The surface this binder covers is an exposed β-strand, the helix beside it and a few neighboring residues on a CinA C-terminal domain-containing protein from Clostridia. It mixes nonpolar patches with charged side chains. Every structure here is a computed model, and every binding outcome is a prediction drawn from those models.

Target sequence: MDAAFLKYPDAAKVGELLGQKGLTLALAESCTGGLVSARITGVPGSSLYYKGGVVSYDNRVKEKVLGVNAQDLKLYGAVSRQVARGMALGVKDLLEADIALSVTGIAGPGGGTEDKPVGLVYIGLSSREITKEYELHLAGSRDEIRRATVKEALEILRSYLTMQ

Starting minibinder: DRLLRRFLAFVAAVLRRMPADTRILRAVPRTMDDGTLRGELITKRPGKEPENVIIMVAPRPEDQ

Structure prediction before any mutation:
């Protein structure tokens, strides 16, 4: 089991690219509960580039800790492009990182609506060069949705870093 | 293939929820290392920037 936790080639590749480019990373998580951070920190030496993260599960944490615009939370809800963007920008500023990634979504089994179903997740990515949002539609159980979110977060990071 | 049928059905459901003026500029399918089917869509609405929409369906034991 311990060796299997180090079998995250996606996180290892992200860490390699961050180290090579001298860039630091911060994370803001909600529905994943810290699983993206756990995948990143499963790579030995990740403290070289990983500044830390905030698990903003309650909206008050998004607003008060990450500085997410209260009006965006009111108008668009926590699971939205606007809030994912605000979470990424907020944690980047808070932790003084070069790159930040955020996740907010509905892992289920409850909490979905017709307009925002279970499996809807937004990922925010913010760097000095860009700020971008990704809309994910993930099928499956709560655990499958959370795992798919982690996998896609790392793919977004890898893809961004490869193109730099 | 059960996984492929579930994936296509889910993609259709996602597309039905999109605003009616949404156009698909690009669709890139991919099978992930763990067998997950992933579709990346680039969507466009009039007057808005293109958006990345990612759809994923993981395999289940019963798909084998």
């Amino acid at each position: 089991m311990d060796a299997a936790f180090l079998k995250y080639p996606d996180a290892a590749k992200v860490g390699e690219l961050l180290g090579q480019k001298g860039l630091t990373l911060a994370l803001a998580e909600s529905c994943t509960g810290g699983l993206v951070s756990a995948r990143i920190t499963g790579v030995p030496g990740s403290s070289l580039y990983y500044k830390g993260g905030v698990v903003s599960y309650d909206n008050r944490v998004k607003e008060k800790v990450l500085g997410v615009n209260a009006q965006d939370l009111k108008l668009y809800g926590a699971v939205s492009r606007q809030v994912a963007r605000g979470m990424a920008l907020g944690v980047k500023d808070l932790l003084e990182a070069d790159i930040a990634l955020s996740v907010t979504g509905i892992a289920g089994p409850g909490g979905g609506t017709e307009d925002k179903p279970v499996g809807l997740v937004y990922i925010g990515l913010s760097s000095r060069e860009i700020t971008k949002e990704y809309e994910l539609h993930l099928a499956g159980s709560r655990d499958e949705i959370r795992r798919a979110t982690v996998k896609e977060a790392l793919e977004i990071l890898r893809s961004y870093l490869t193109m730099q | 293939d059960r996984l492929l049928r579930r994936f296509l059905a889910f993609v259709a459901a996602v597309l039905r929820r999109m605003p009616a003026d949404t156009r698909i500029l690009r669709a890139v399918p991919r099978t992930m290392d763990d067998g997950t089917l992933r579709g990346e869509l680039i969507t466009k609405r009039p007057g808005k920037e293109p958006e990345n929409v990612i759809i994923m369906v993981a395999p289940r034991p019963e798909d084998q």

The binder has 64 residues, so any higher number belongs to the target. Its third strand pairs with the target's strand through backbone hydrogen bonds from Asn52, Ile54 and Met56. Its first helix lays Phe10 and Val14 against target His137, while its Arg30, Arg38 and Arg60 form salt bridges with target Glu155, Glu152 and Glu144. Each trial is compared with the working design, meaning the best one so far.

My read on trial 1, Phe10His, is probably no real difference in predicted affinity. The phenylalanine rests on target His137, Leu138 and Ala139. Histidine gives up Leu138 but hydrogen bonds to the His137 backbone, which may be an even trade. The working design keeps Phe10.

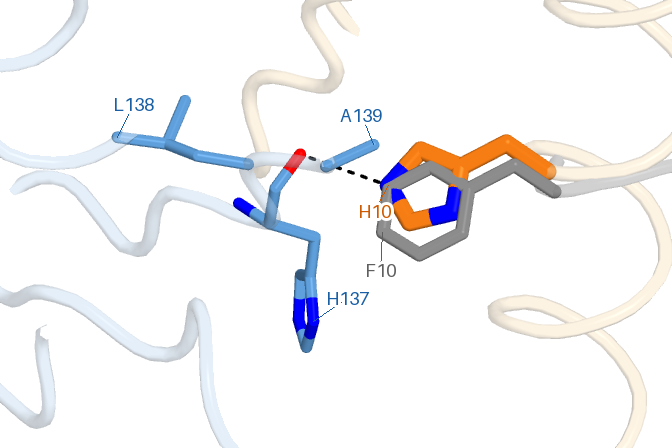
Phe10His beside target His137, Leu138 and Ala139, with the old side chain gray, the new one orange and target residues blue. Each close-up shows one of several predicted models, with close polar atoms joined by dashes; only those that persist from model to model count as bonds in the text.

The predicted binding call for trial 2, Val53Trp with Val57Ile, is a large loss. Both sit on the pairing strand. Tryptophan keeps valine's contact with target Glu135 and adds His137, while isoleucine settles more firmly on Ala139. Those extra contacts don't explain the drop, and neither edit is kept.

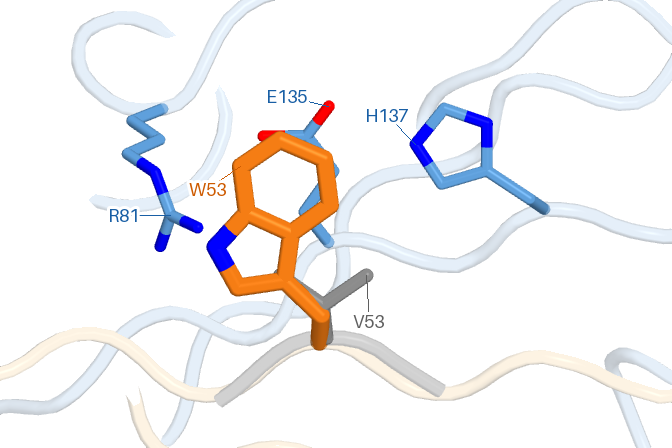
Val53Trp with target Arg81, Glu135 and His137.

In trial 3, Phe10Tyr with Arg38Met is predicted to reduce binding sharply. No reliable bound arrangement emerges. Tyrosine adds a hydroxyl to the helix's ring, and methionine on the second strand cannot reproduce the salt bridge to target Glu152. Losing that charge is a plausible cause, though this pair alone can't establish it.

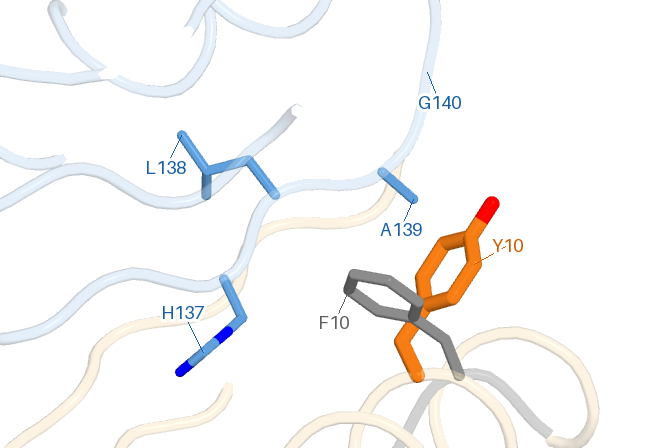
Phe10Tyr overlaid near target His137, Leu138 and Ala139.

Once Arg30Phe and Asp34Ile are in the sequence, in trial 4, affinity is expected to be much lower. Arg30, on the first strand, pairs with target Glu155, and the loop residue Asp34 grazes Lys151. Both become hydrophobic beside charged partners, which may suit them poorly, but the modeled placement is too uncertain to say.

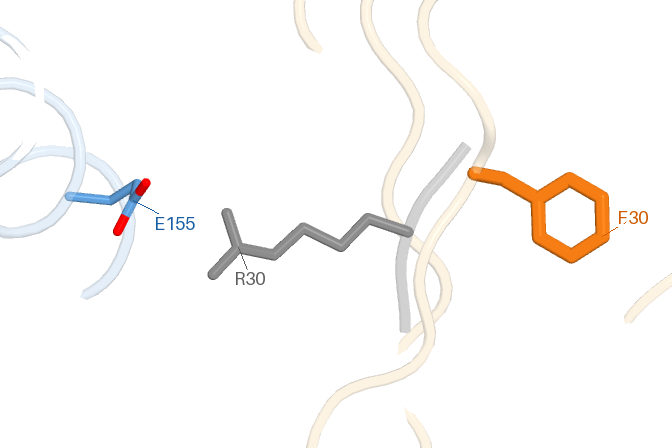
Arg30Phe beside target Glu155.

Predicted binding for trial 5, Arg30Met with Ile54Glu, is far weaker than for the working design. This variant also docks unconvincingly. Besides removing the Glu155 salt bridge, it puts an acid where isoleucine nestles against target Tyr134, Leu136 and Glu152. I would infer a cost for burying a negative charge next to another.

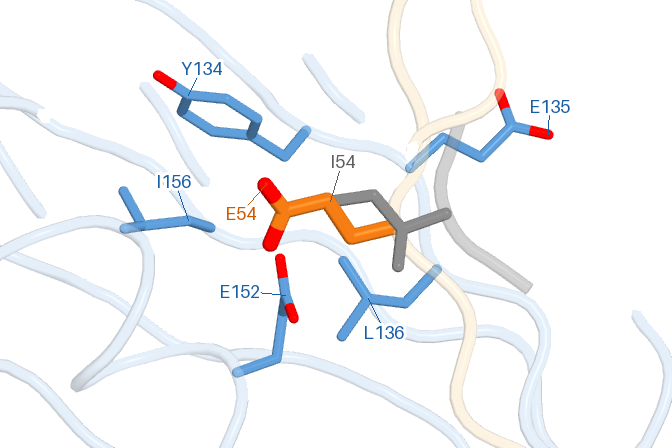
Ile54Glu overlaid among target Tyr134, Leu136, Glu152 and Ile156.

Trial 6, Met32Gln with Asn52Phe, is judged much worse in predicted binding. On the first strand, glutamine only brushes target Lys151, where methionine lay against it. Phenylalanine preserves the backbone pairing and the Tyr134 contact, but trades a hydrogen bond to Lys132 for packing. Binder Arg30 also loses its salt bridge, so there are several suspects.

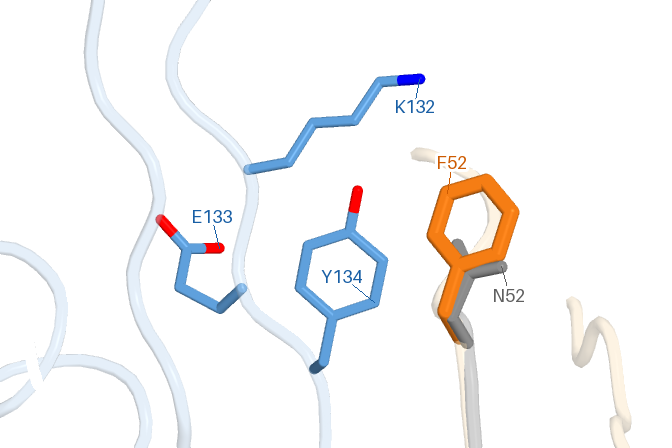
Asn52Phe with target Lys132, Glu133 and Tyr134.

For trial 7, Met18Phe with Pro50Glu, my read is a probable gain in predicted affinity. Neither original loop residue touches the target consistently. The new ring just reaches target Glu135 and His137, and the glutamate has no stable partner. So little contact hardly explains the gain, but both edits enter the working design.

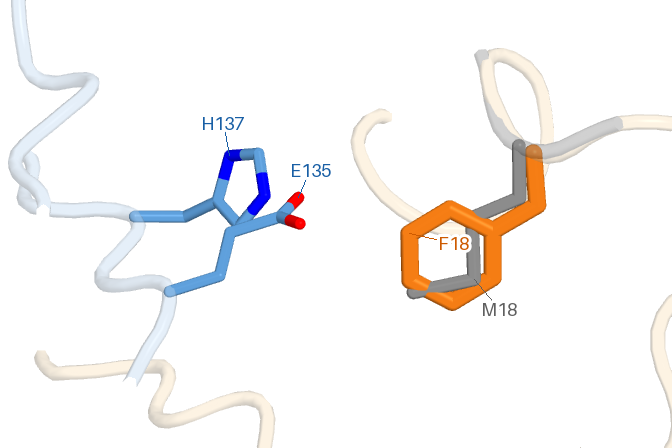
Met18Phe near target Glu135 and His137.

The computed call for trial 8, Phe10Leu with Asp34Ser, is a large loss of binding. The binder docks differently: Leu10 meets target Leu94 instead of the His137 patch, and Ser34 lies on target Thr41, away from Lys151. A flat ring at position 10 may help locate the binder, though the serine could also be responsible.

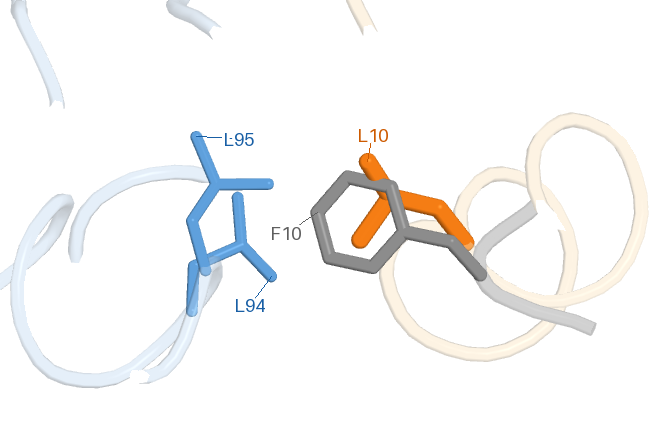
Phe10Leu, overlaid, with target Leu94 and Leu95.

In this binder, trial 9's Arg60Ser is predicted to weaken binding greatly. Arginine reaches from the C-terminal loop to target Glu144, whereas serine is short and neutral. This single edit leaves no dependable docking, suggesting that the salt bridge anchors that end of the interface.

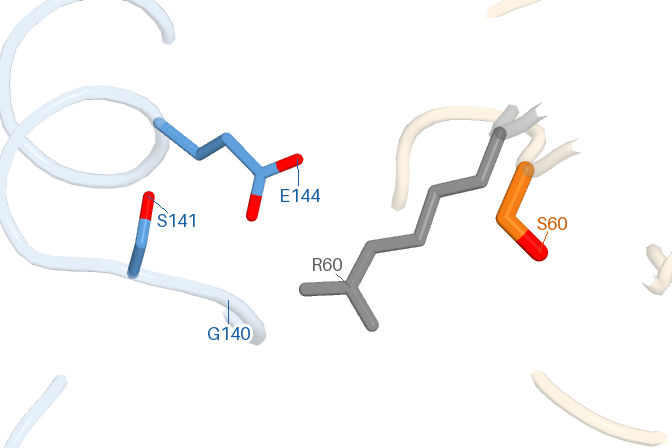
Arg60Ser overlaid near target Gly140, Ser141 and Glu144.

With Glu51Arg in place for trial 10, expected affinity is higher. On the pairing strand, glutamate forms a salt bridge with target Arg81 but sits close to the equally negative Glu135. Arginine turns that repulsion into a salt bridge, and binder Glu49 takes over Arg81. Satisfying both charges probably outweighs the lost hydrogen bond from Asn52 to target Lys132. Arg51 is carried forward.

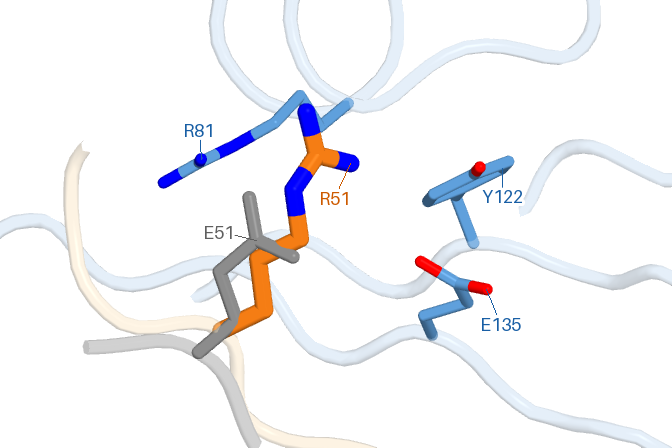
Glu51Arg with target Arg81, Tyr122 and Glu135.

Modeled binding strength for trial 11, Arg30Met, seems level with the working design. Methionine loses the salt bridge to target Glu155 but also removes a positive charge near Arg158, and these effects may cancel. Arg30 stays. Its dispensability here points toward Ile54Glu as the trouble in trial 5, although the background has changed.

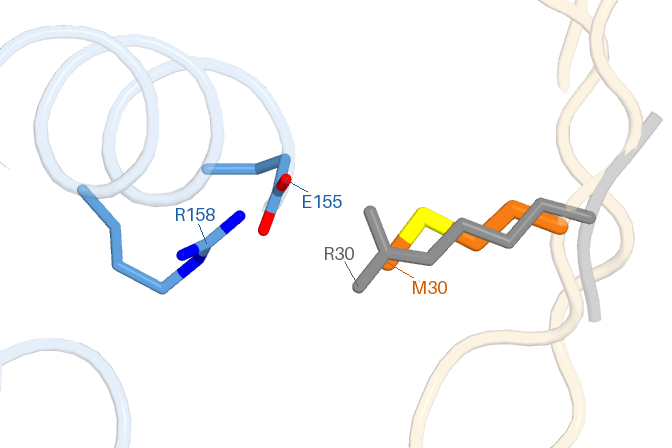
Arg30Met with target Glu155 and Arg158.

Trial 12, Arg51Gln with Asn52Arg, comes out far worse in predicted binding. Glutamine abandons the salt bridge to target Glu135 and hydrogen bonds to Arg81, which loses its pairing with binder Glu49. Arg52 keeps the backbone pairing but brings positive charge near target Lys132. Shifting the arginine by one position appears to spoil the charge match.

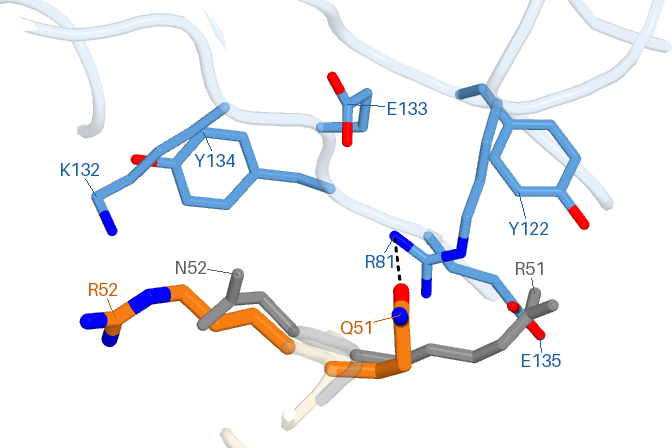
Arg51Gln and Asn52Arg with target Arg81, Lys132, Tyr134 and Glu135.

My read on trial 13, Glu49Trp with Arg60Glu, is a large drop in predicted affinity. These loop residues lose their salt bridges to target Arg81 and Glu144, and neither replacement finds a lasting contact. The result fits the earlier evidence for Arg60 but cannot separate the two edits.

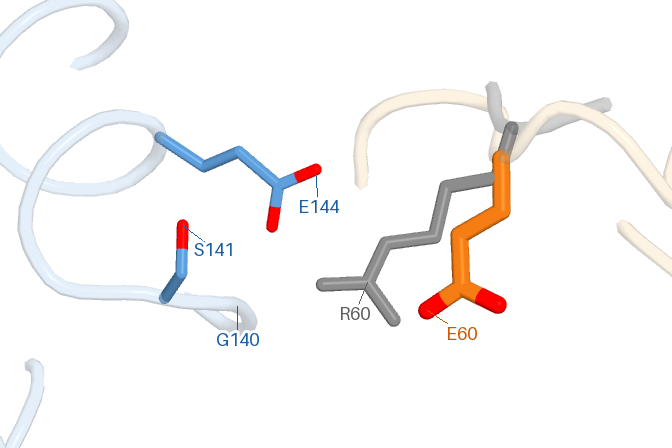
Arg60Glu near target Gly140, Ser141 and Glu144.

The binding prediction for trial 14, Arg51Val with Val53Arg, is a heavy loss. The salt bridge from position 51 to target Glu135 is removed, and a long charged chain replaces the valine resting on that glutamate. No trustworthy complex results, so an arginine at 53 is apparently no substitute.

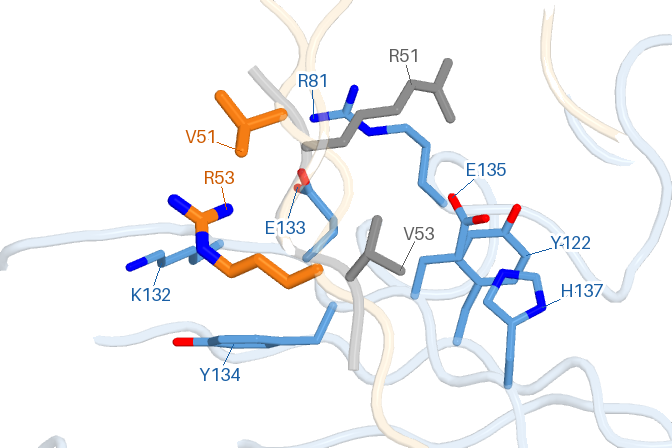
Arg51Val and Val53Arg overlaid near target Arg81, Glu135 and His137.

In trial 15, Phe10Tyr with Ile54Thr leaves predicted binding about the same. Tyrosine retains the ring's packing and adds a hydrogen bond to the target Leu138 backbone. Threonine keeps the strand pairing and Leu136, but lets go of Tyr134 and Glu152, and the Glu49 salt bridge disappears too. Gains may offset losses, and neither edit is kept. Since tyrosine is tolerated here, Arg38Met becomes the likelier culprit in trial 3.

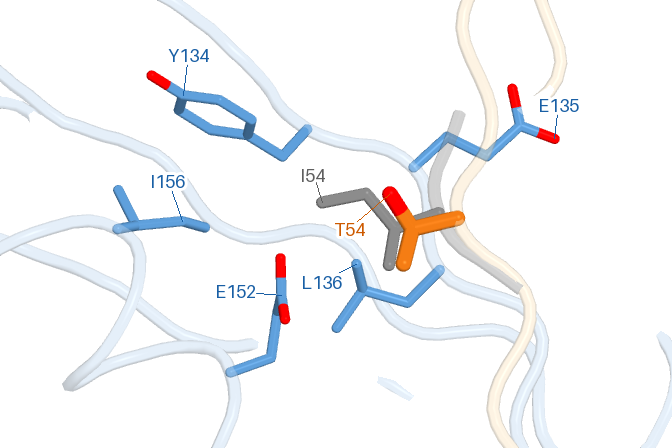
Ile54Thr among target Tyr134, Leu136, Glu152 and Ile156.

Once trial 16 introduces Ala13Lys and Met56Lys, affinity is predicted to be higher. Position 13, on the helix, makes no persistent contact either way. Lys56 packs on target Leu138 and Glu152 as methionine did, and its amine adds a salt bridge to Glu152 and a hydrogen bond to the Ala148 backbone. A backbone bond to Ala139 is lost. Lys56 looks like the contributor, though it isn't tested alone, and both edits join the working design.

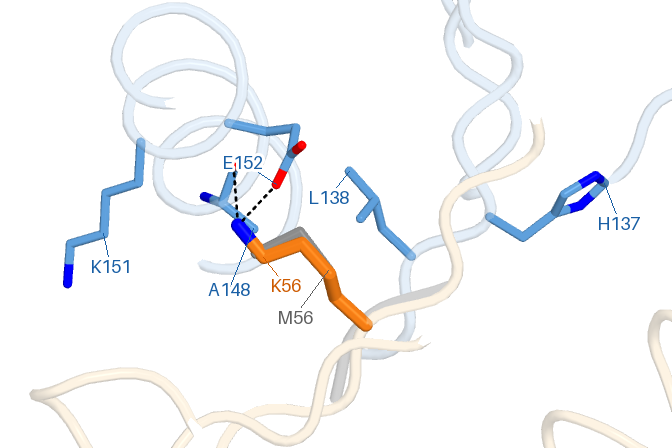
Met56Lys with target Leu138, Ala148 and Glu152.

Predicted binding for trial 17, Phe18Ser, is far below the working design. Serine loses only a glancing contact with target Glu135 and His137, too little to explain the size of the effect. The ring may support the binder's own structure. It does matter here, which hints that it contributed in trial 7.

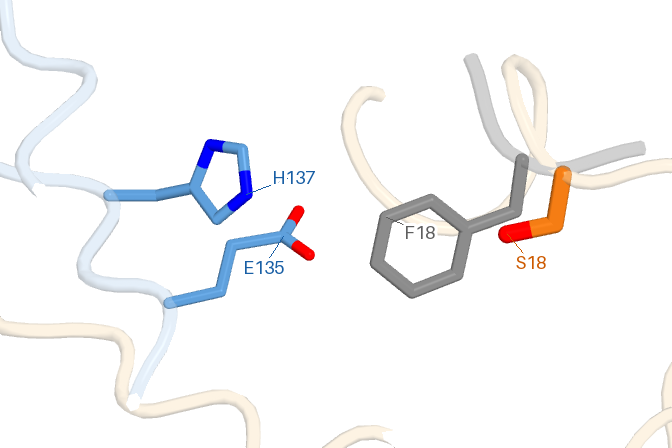
Phe18Ser near target Glu135 and His137.

Trial 18, Val57Leu, is judged roughly equivalent in predicted binding. Either side chain only skims target Ala139. Binder Ile55 gains contact with His137, while Lys56 loses its hydrogen bond to Ala148. Extra bulk seems to offer little at this end of the strand, and Val57 stays.

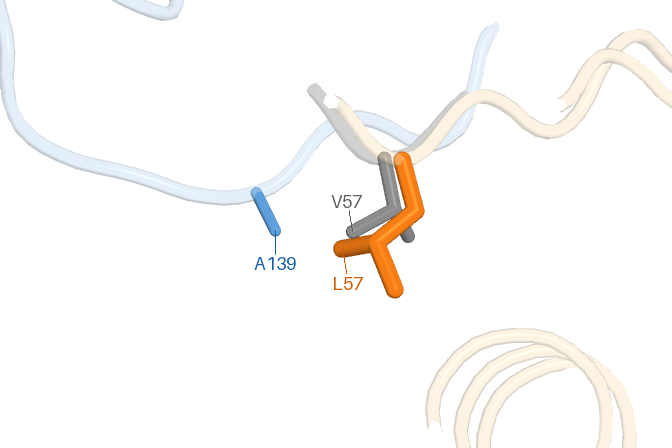
Val57Leu beside target Ala139.

My read on trial 19, Phe18Arg with Lys56His, is a large loss in predicted affinity. Arg18 gains a salt bridge to target Glu135, but His56 offers Glu152 only a hydrogen bond and misses Ala148. Binder Phe10 slips off Leu138 and Ala139, Arg30 leaves Glu155, and Arg51 comes close to the positive Arg81. One new salt bridge apparently cannot cover all that.

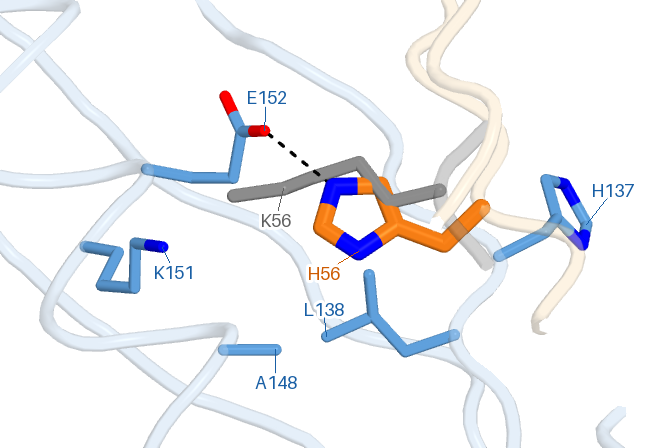
Lys56His with target Leu138, Ala148 and Glu152.

The best design overall is the one from trial 16, carrying Ala13Lys, Met18Phe, Pro50Glu, Glu51Arg and Met56Lys. It is predicted to bind far better than the start, with a confidently modeled interface.

Final sequence: DRLLRRFLAFVAKVLRRFPADTRILRAVPRTMDDGTLRGELITKRPGKEERNVIIKVAPRPEDQ

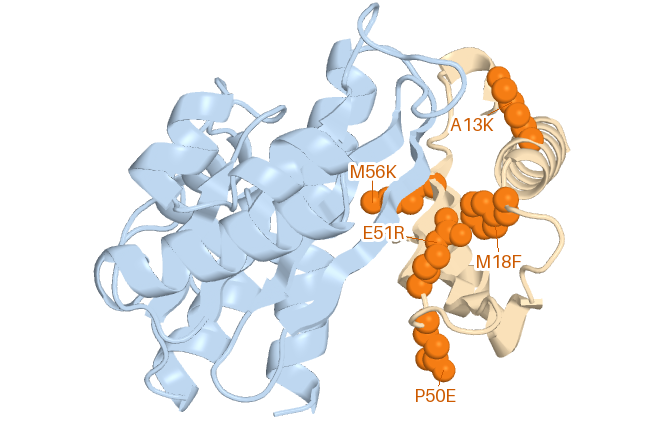
The final complex, with the target pale blue, the binder pale orange and side chains that differ from the start as orange spheres.

For this target, the predictions favor a binder strand paired with target Glu135 and His137, with an uncharged side chain at binder position 54 against Leu136 and compact valine retained at 53. They favor a flat ring at 10 over His137, where phenylalanine, histidine and tyrosine all appear workable, and phenylalanine at 18.

Around that core, the models favor positive side chains facing the target's acids: Arg51 for Glu135, Arg60 for Glu144, and Lys56 and probably Arg38 for Glu152. Position 56 seems to suit a long chain that can pack on Leu138 and still deliver its charge, while positions 30 and 57 show some latitude. Avoid serine at 18 or 60. On the weaker evidence of paired edits, also avoid an acid at 54 or 60, and bulky or positive side chains at 52 and 53.